User: The target is a DUF3775 domain-containing protein: MTPATETLTDNSHLLPIANFTDSPQSMALAEKFGDRDLSKLTHTDQSALVLILAKLIYRNHIQKPIDIWEAAEQAIAEDEDQTSDDMGTALGLLEGIDPDDAIGLIQFLVQ

The starting antibody Fv, numbered sequentially along each chain, is: VH: EVQLEQSGAELMKPGASVKISCKATGYTVTNGTTEWIKQRPGHSLEWIGEIYAGRDYTYYNEKVKGKVTFTADASSNTAYMQLSSLTSEDSAVYYCARPVSFKGYWGQGTTLTVSS VL: DIELTQSPATLSVTPGDSVSLSCRASQSVGDDLHWYQQKSHESPRLLIKYASILMSGIPSRFSGSGSGTDFTLSINSVETEDFGVYFCQQKFDEPYTFGGGTKLDIK

The predicted pose of the binder on its target:
Amino acid sequence: MTPATETLTDNSHLLPIANFTDSPQSMALAEKFGDRDLSKLTHTDQSALVLILAKLIYRNHIQKPIDIWEAAEQAIAEDEDQTSDDMGTALGLLEGIDPDDAIGLIQFLVQ
Amino acid sequence: EVQLEQSGAELMKPGASVKISCKATGYTVTNGTTEWIKQRPGHSLEWIGEIYAGRDYTYYNEKVKGKVTFTADASSNTAYMQLSSLTSEDSAVYYCARPVSFKGYWGQGTTLTVSS
Amino acid sequence: DIELTQSPATLSVTPGDSVSLSCRASQSVGDDLHWYQQKSHESPRLLIKYASILMSGIPSRFSGSGSGTDFTLSINSVETEDFGVYFCQQKFDEPYTFGGGTKLDIK
Repeated sequence: MTPATETLTDNSHLLPIANFTDSPQSMALAEKFGDRDLSKLTHTDQSALVLILAKLIYRNHIQKPIDIWEAAEQAIAEDEDQTSDDMGTALGLLEGIDPDDAIGLIQFLVQ
Repeated sequence: EVQLEQSGAELMKPGASVKISCKATGYTVTNGTTEWIKQRPGHSLEWIGEIYAGRDYTYYNEKVKGKVTFTADASSNTAYMQLSSLTSEDSAVYYCARPVSFKGYWGQGTTLTVSS
Repeated sequence: DIELTQSPATLSVTPGDSVSLSCRASQSVGDDLHWYQQKSHESPRLLIKYASILMSGIPSRFSGSGSGTDFTLSINSVETEDFGVYFCQQKFDEPYTFGGGTKLDIK
């Protein structure tokens, strides 16, 4: 345990991505944008990701799967100007994510 | 940047089979959906169907069931459409495309001519 | 299958004219209606997604409107590079059908 006191104030109850999923895509997202809280993505971006991942899961369950970019368009096309430029990078890191891993990533995002 | 490069023009005889390729650059072809579209000269666009190989999903327009088969190969990053039992009705330009949400990238088209 | 009826089939105009192209669906497709431009010997190019969202790099003289069954593509002050064929496509339900197209010709 390092005495990493400076980063535990408001979000000390948050768990790292590894507690929720072992998907390479989810780990790459957390590495890029901050483990535990994705601090380098806006709250709007994080909320949009929850919608996008839910669409991807739903389409898989009805046996009409779509990719992450299709899910993004269906979930937030009218509101694309509300998300940051980093959202494109985030979606690229999530390409190929398994729907079962998307469940774990949602749990991480809403903890 | 995403690019879709299709195989060259084909001149075929009736009854033969042909396999049209669509090589993707800038993403992994099995991580998304590839659509196939037919356009006969002077006609509108006809959606043939789609494949999402990473999810083991295909959909064929009822008009082409039994005529076309979609596959994808991860090692070459290429999607394929095979047409069987060719007739003159199959003479067209065939496109592969990414879905609308991925900016609607299209291949350059593959011209198929079926002639006796 | 959802049928898309485009009208008119051909529209002859002079550069500078403003035009509207119609696409009517046989049943509601919500806003899952997309517009393409195809010039001679080229692949189709996506202009407008989801009825009204203009694609990046497409001139602002293009706009789309409508929902449900009735959709319109508008071109304000047509330019010479706009001549070609315009298609609508629905992606509400498979098969994702296209309309028959509207040819935009010079006078």

Model: Every structure and outcome here is a computed prediction, with nothing measured in a lab.

User: What do heavy Y27N and light Y96Q do?

Model: They bring a predicted loss, so the start remains the running best. Heavy position 27, in CDR-H1, only grazes target E95 with either residue, and light position 96, in CDR-L3, has no lasting contact either way. Heavy R55 even gains a hydrogen bond to target N60, so the contacts don't explain the result.

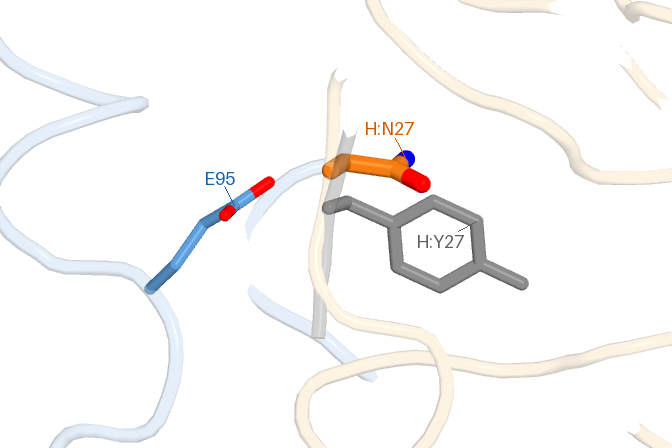
Heavy Y27N near target E95, with the old side chain gray, the new one orange and the target blue. These views use one predicted model apiece and draw its polar contacts as dashes; a bond that most other predictions lack is treated as absent in the text.

User: What about heavy Y52W with heavy R55Y, in CDR-H2?

Model: The predicted loss is large. Heavy Y52 rests against target P65, I66 and D67, and heavy R55 against target P65 and P99. After the swaps, the antibody cannot be placed reliably. The bulkier rings may fit this loop poorly, though neither can be singled out.

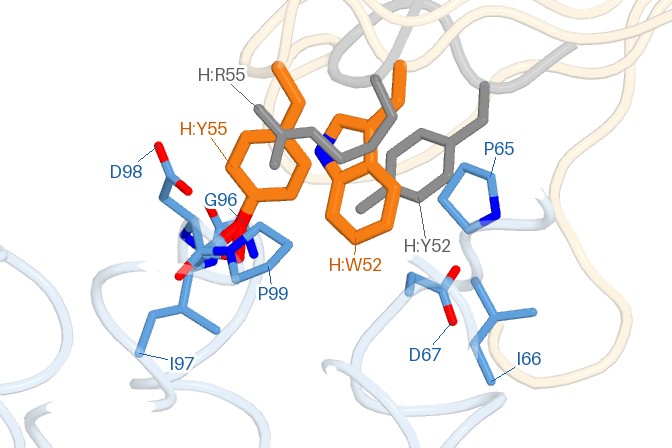
Heavy Y52W and R55Y with target P65, I66, D67 and P99.

User: And heavy G32N with light E94R?

Model: The prediction is essentially unchanged, and neither swap is kept. Heavy G32, in CDR-H1, only brushes target D67, whereas asparagine hydrogen-bonds to target E95. However, light R94, in CDR-L3, puts its positive charge near target R59, and heavy R98 loses its salt bridge to target D67. These effects may cancel.

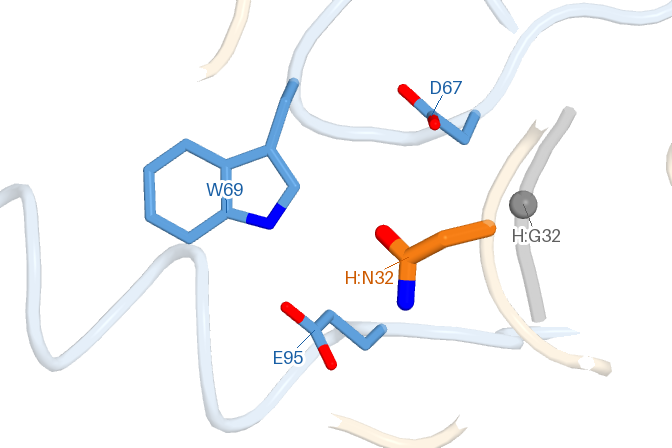
Heavy G32N with target D67, W69 and E95.

User: How do heavy N31H and light E94N fare?

Model: They give a predicted gain, and both enter the running best. In CDR-H1, heavy N31 touches target G96, while the broader histidine ring also covers E95. Light position 94 still only skims target K64, but heavy E50 gains a salt bridge to that lysine, perhaps because a competing negative charge is gone. Either swap could be responsible.

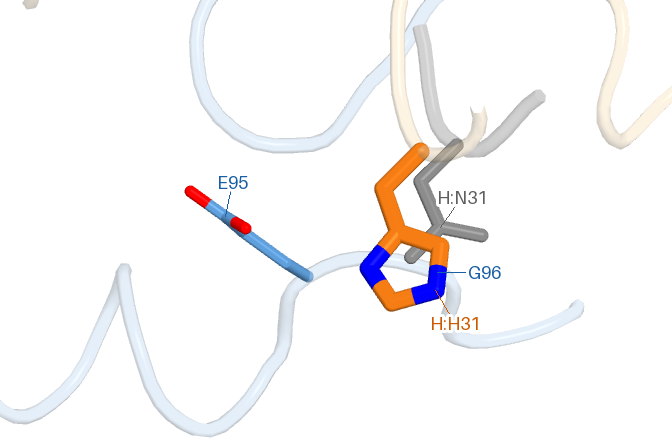
Heavy N31H with target E95 and G96.

User: What happens with heavy Y27K and light F92L?

Model: A large predicted loss follows. Heavy Y27 lies against target W69 and E95 in the running best, while light F92, in CDR-L3, makes no consistent contact. The new design has no dependable placement. Removing the rings may cost packing or loop support, but their effects cannot be separated.

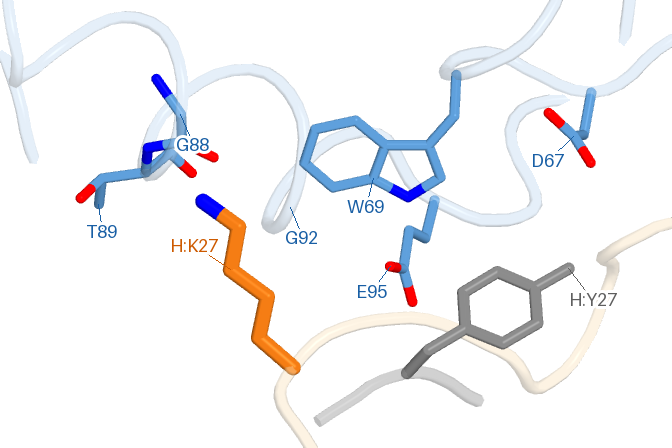
Heavy Y27K, overlaid on the earlier pose, with target D67, W69 and E95.

User: What about heavy V100S with light Y96N?

Model: This design is a predicted gain and becomes the running best. In CDR-H3, heavy V100 leans on target E73; serine instead nestles against target W69 and E70 and hydrogen-bonds to the W69 backbone. Heavy S101 also gains hydrogen bonds to target E73. A small polar residue seems to suit this helix, although the light swap, which drops a faint contact with target K64, may contribute.

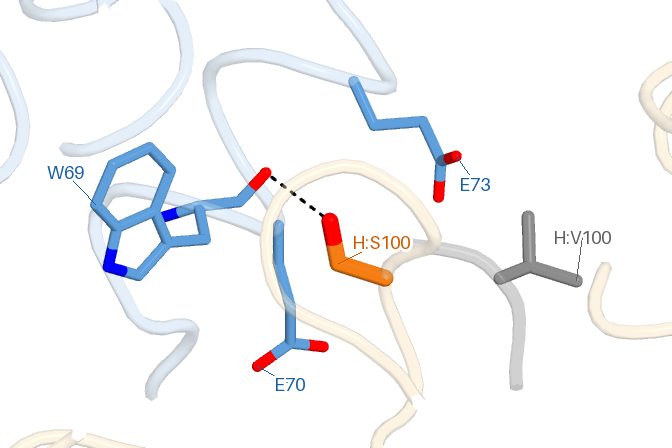
Heavy V100S with target W69, E70 and E73.

User: And heavy S100H alone?

Model: That is a predicted loss. Histidine still touches target W69 but gives up the backbone hydrogen bond and the contact with target E70. Neighboring heavy S101 and F102 also lose contacts with target E73, suggesting that the ring cannot sit where serine does.

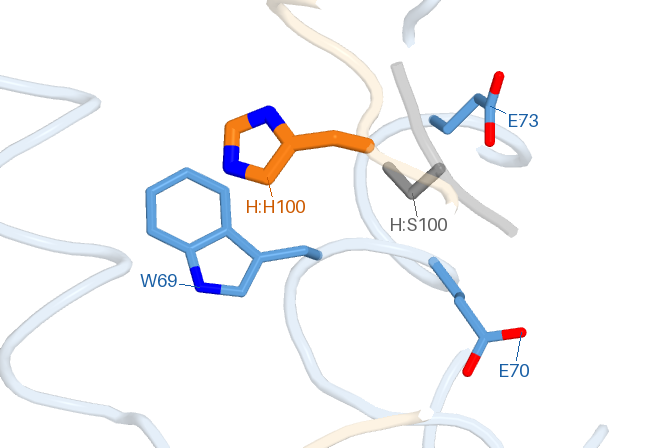
Heavy S100H with target W69, E70 and E73.

User: What does heavy F102R do in the same loop?

Model: It produces a large predicted loss. Phenylalanine spans target W69, A72, E73 and E80, while arginine retains only W69. Heavy E50 and Y57 also lose contact with target K64. Despite the nearby acids, this spot appears to favor a nonpolar ring over a positive charge.

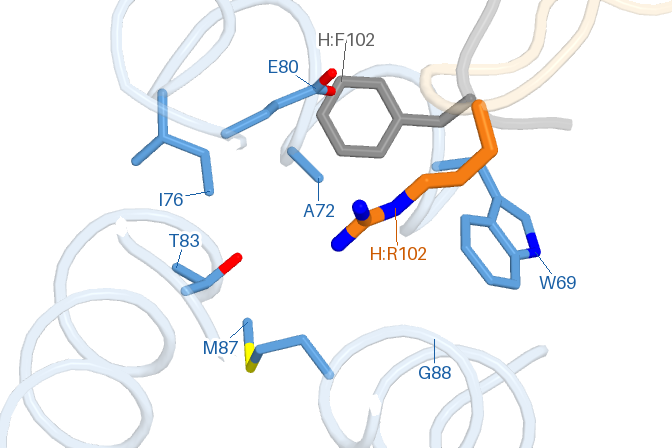
Heavy F102R with target W69, A72, I76 and E80.

User: How about heavy S100I with heavy K103R?

Model: The pair shows a large predicted loss. Both original CDR-H3 residues touch target W69, and neither replacement holds a stable contact. Branched, nonpolar isoleucine may unseat the loop, since heavy S101 and F102 also lose contacts with target E73, but the arginine could share the blame.

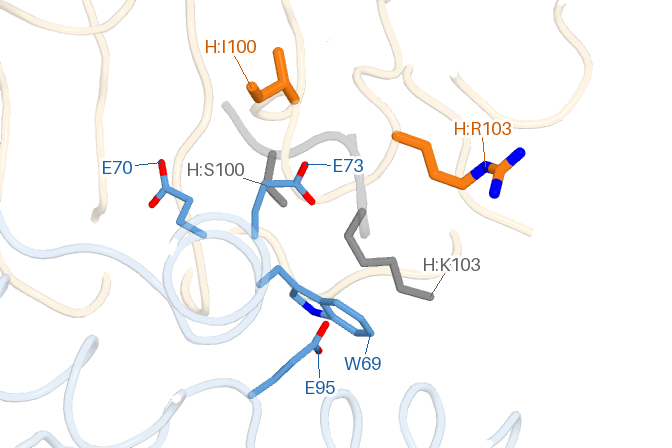
Heavy S100I and K103R with target W69, E70, E73 and E95.

User: And heavy S100P?

Model: Proline brings a large predicted loss. Serine's close fit against target W69 and E70 gives way to an uncertain arrangement of the complex. Proline has neither a hydroxyl nor a backbone NH and restricts the loop's shape, any of which could matter.

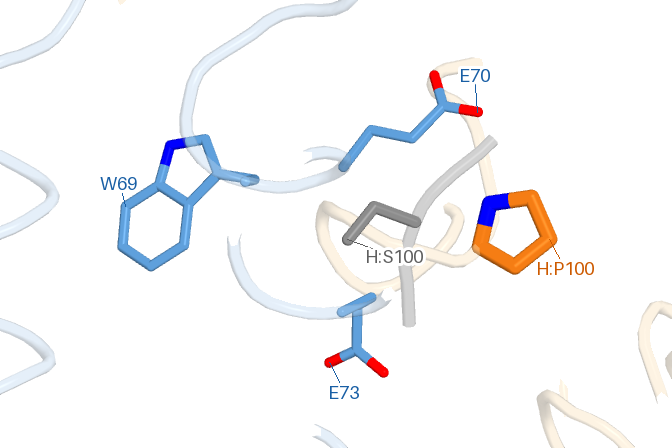
Heavy S100P with target W69, E70 and E73.

User: What about heavy F102H?

Model: The result is a large predicted loss. Histidine keeps target W69 but loses A72, E73 and E80, just as arginine does. Aromatic character alone seems insufficient, and phenylalanine's larger, more hydrophobic ring probably matters.

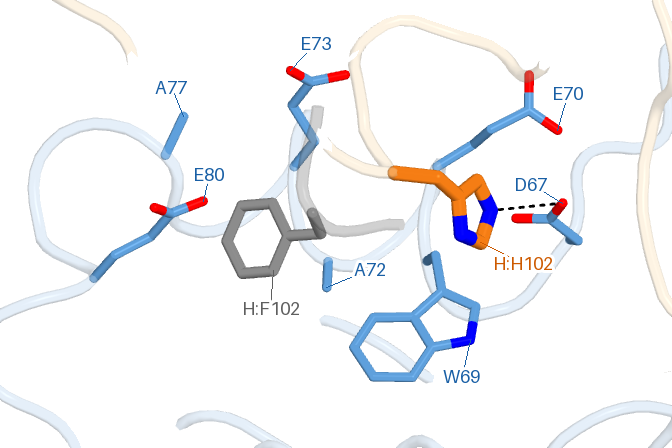
Heavy F102H with target W69, A72, E73 and E80.

User: What comes of heavy S101R with light Y50H?

Model: Together they cause a large predicted loss. Arginine trades serine's hydrogen bonds to target E73 for contact with W69, a salt bridge to E80 and a hydrogen bond to T83. In CDR-L2, light H50 keeps tyrosine's contacts with target E73 and A77 and adds a hydrogen bond to E73. Heavy S100 and F102 lose some packing, however, which may outweigh these additions.

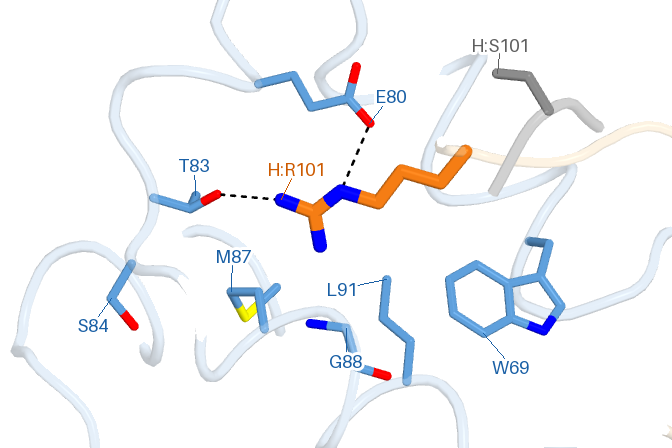
Heavy S101R, with the old binder overlaid on the new pose, near target W69, E80 and T83.

User: What if heavy H31N and heavy S100V restore those starting residues?

Model: A large loss is predicted. Heavy N31 retains histidine's contacts with target E95 and G96, whereas heavy V100 loses serine's hold on target W69 and E70. The contacts of heavy E50 and Y57 with target K64 also go. This points toward position 100 without isolating it.

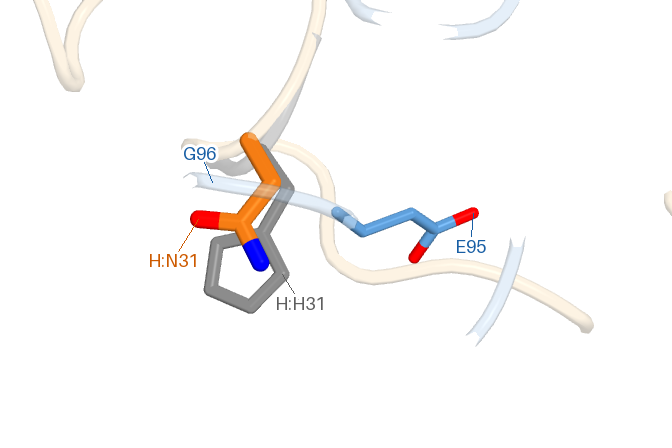
Heavy H31N with target E95 and G96.

User: How does heavy Y52H fare?

Model: It comes out as a large predicted loss. Tyrosine lies along target P65, I66 and D67, and with histidine no trustworthy pose emerges. This stretch may need tyrosine's particular shape and chemistry.

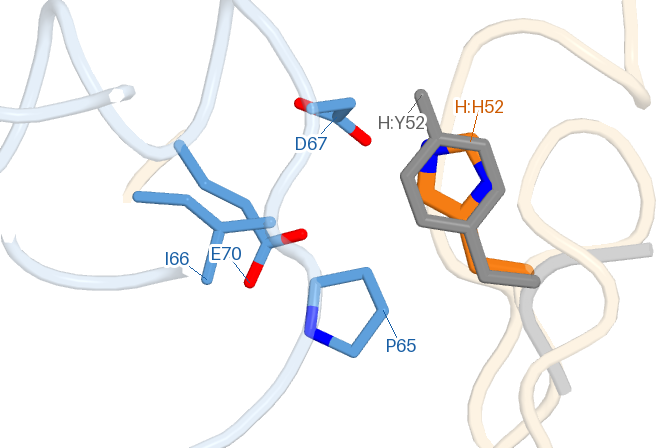
Heavy Y52H, overlaid on the earlier pose, with target P65, I66, D67 and E70.

User: And heavy G32L?

Model: This swap is a predicted gain and joins the running best. Where glycine hardly reaches target D67, leucine presses against D67, W69 and E95, plausibly filling empty space with a nonpolar side chain. Heavy S100 adds a hydrogen bond to target E73, and heavy F102 reaches target A77. The gain comes despite lost salt bridges from heavy E50 to target K64 and from light K49 to target E73.

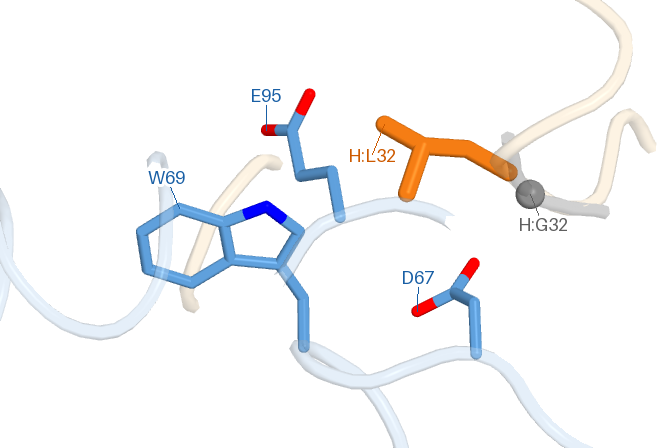
Heavy G32L with target D67, W69 and E95.

User: What about heavy L32Y with light I53T?

Model: The design suffers a large predicted loss. Beforehand, heavy L32 sits against target D67, W69 and E95, and light I53, in CDR-L2, against target E78. Afterward, the pose is too uncertain to read. Both swaps replace aliphatic packing residues, so either could be at fault.

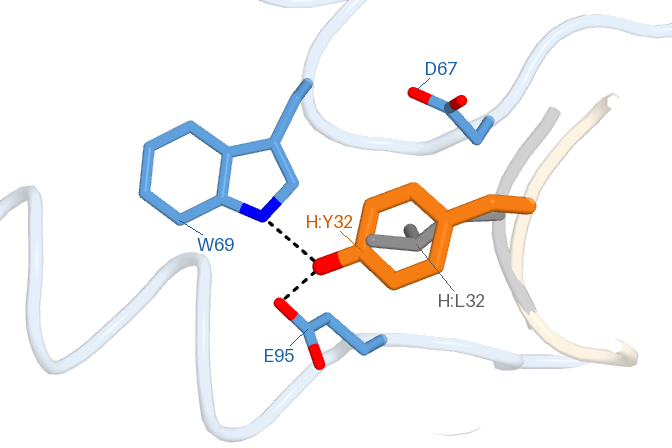
Heavy L32Y with target D67, W69 and E95.

User: And heavy L32Y by itself?

Model: It too is a large predicted loss. Even with light I53 retained, there is no reliable pose, so the heavy swap is enough. Tyrosine's long, rigid side chain probably overfills the space leucine occupies beside target W69.

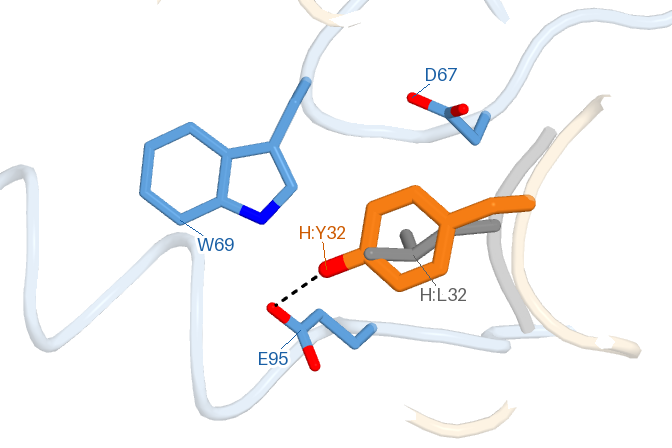
The single swap heavy L32Y with target D67, W69 and E95.

User: Which design is best overall?

Model: The one carrying heavy N31H, G32L and V100S with light E94N and Y96N. It shows a large predicted gain over the start, and its interface is modelled with confidence.

Its sequence is: VH: EVQLEQSGAELMKPGASVKISCKATGYTVTHLTTEWIKQRPGHSLEWIGEIYAGRDYTYYNEKVKGKVTFTADASSNTAYMQLSSLTSEDSAVYYCARPSSFKGYWGQGTTLTVSS VL: DIELTQSPATLSVTPGDSVSLSCRASQSVGDDLHWYQQKSHESPRLLIKYASILMSGIPSRFSGSGSGTDFTLSINSVETEDFGVYFCQQKFDNPNTFGGGTKLDIK

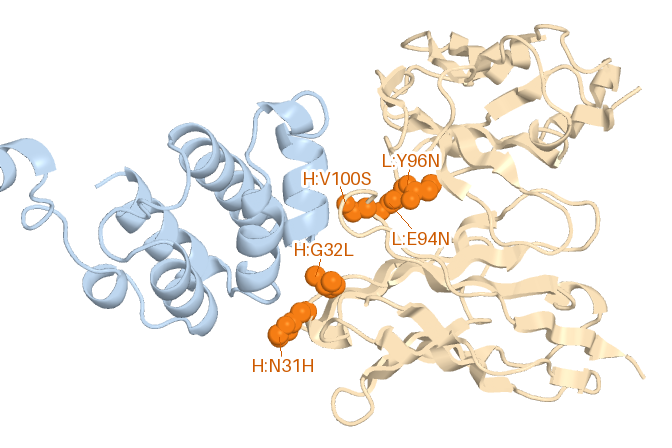
The final complex, with the target pale blue, the binder pale orange and side chains that differ from the start as orange spheres.

User: What does this target want from a binder?

Model: The predictions favor a close fit around target W69 and its helix. That means a medium-sized aliphatic residue such as leucine at heavy 32, small hydrogen-bonding serines at heavy 100 and 101, and a hydrophobic phenylalanine at heavy 102. They also favor keeping heavy Y52 against target P65 to D67.

Supporting contacts, whose individual value is less certain, include heavy H31 on target E95 and G96, heavy T33 on target D67 and E70, and heavy R55 and Y57 on target P65. Heavy R98 and K103 pair with target D67 and E95, and light K49 and K91 with target E80 and E73.

The predictions disfavor tyrosine at heavy 32, histidine at heavy 52, histidine, proline and probably branched residues at heavy 100, and polar or charged replacements at heavy 102. Although the site is acidic, no design that introduces arginine improves, so preserving the packing appears more useful than adding positive charge.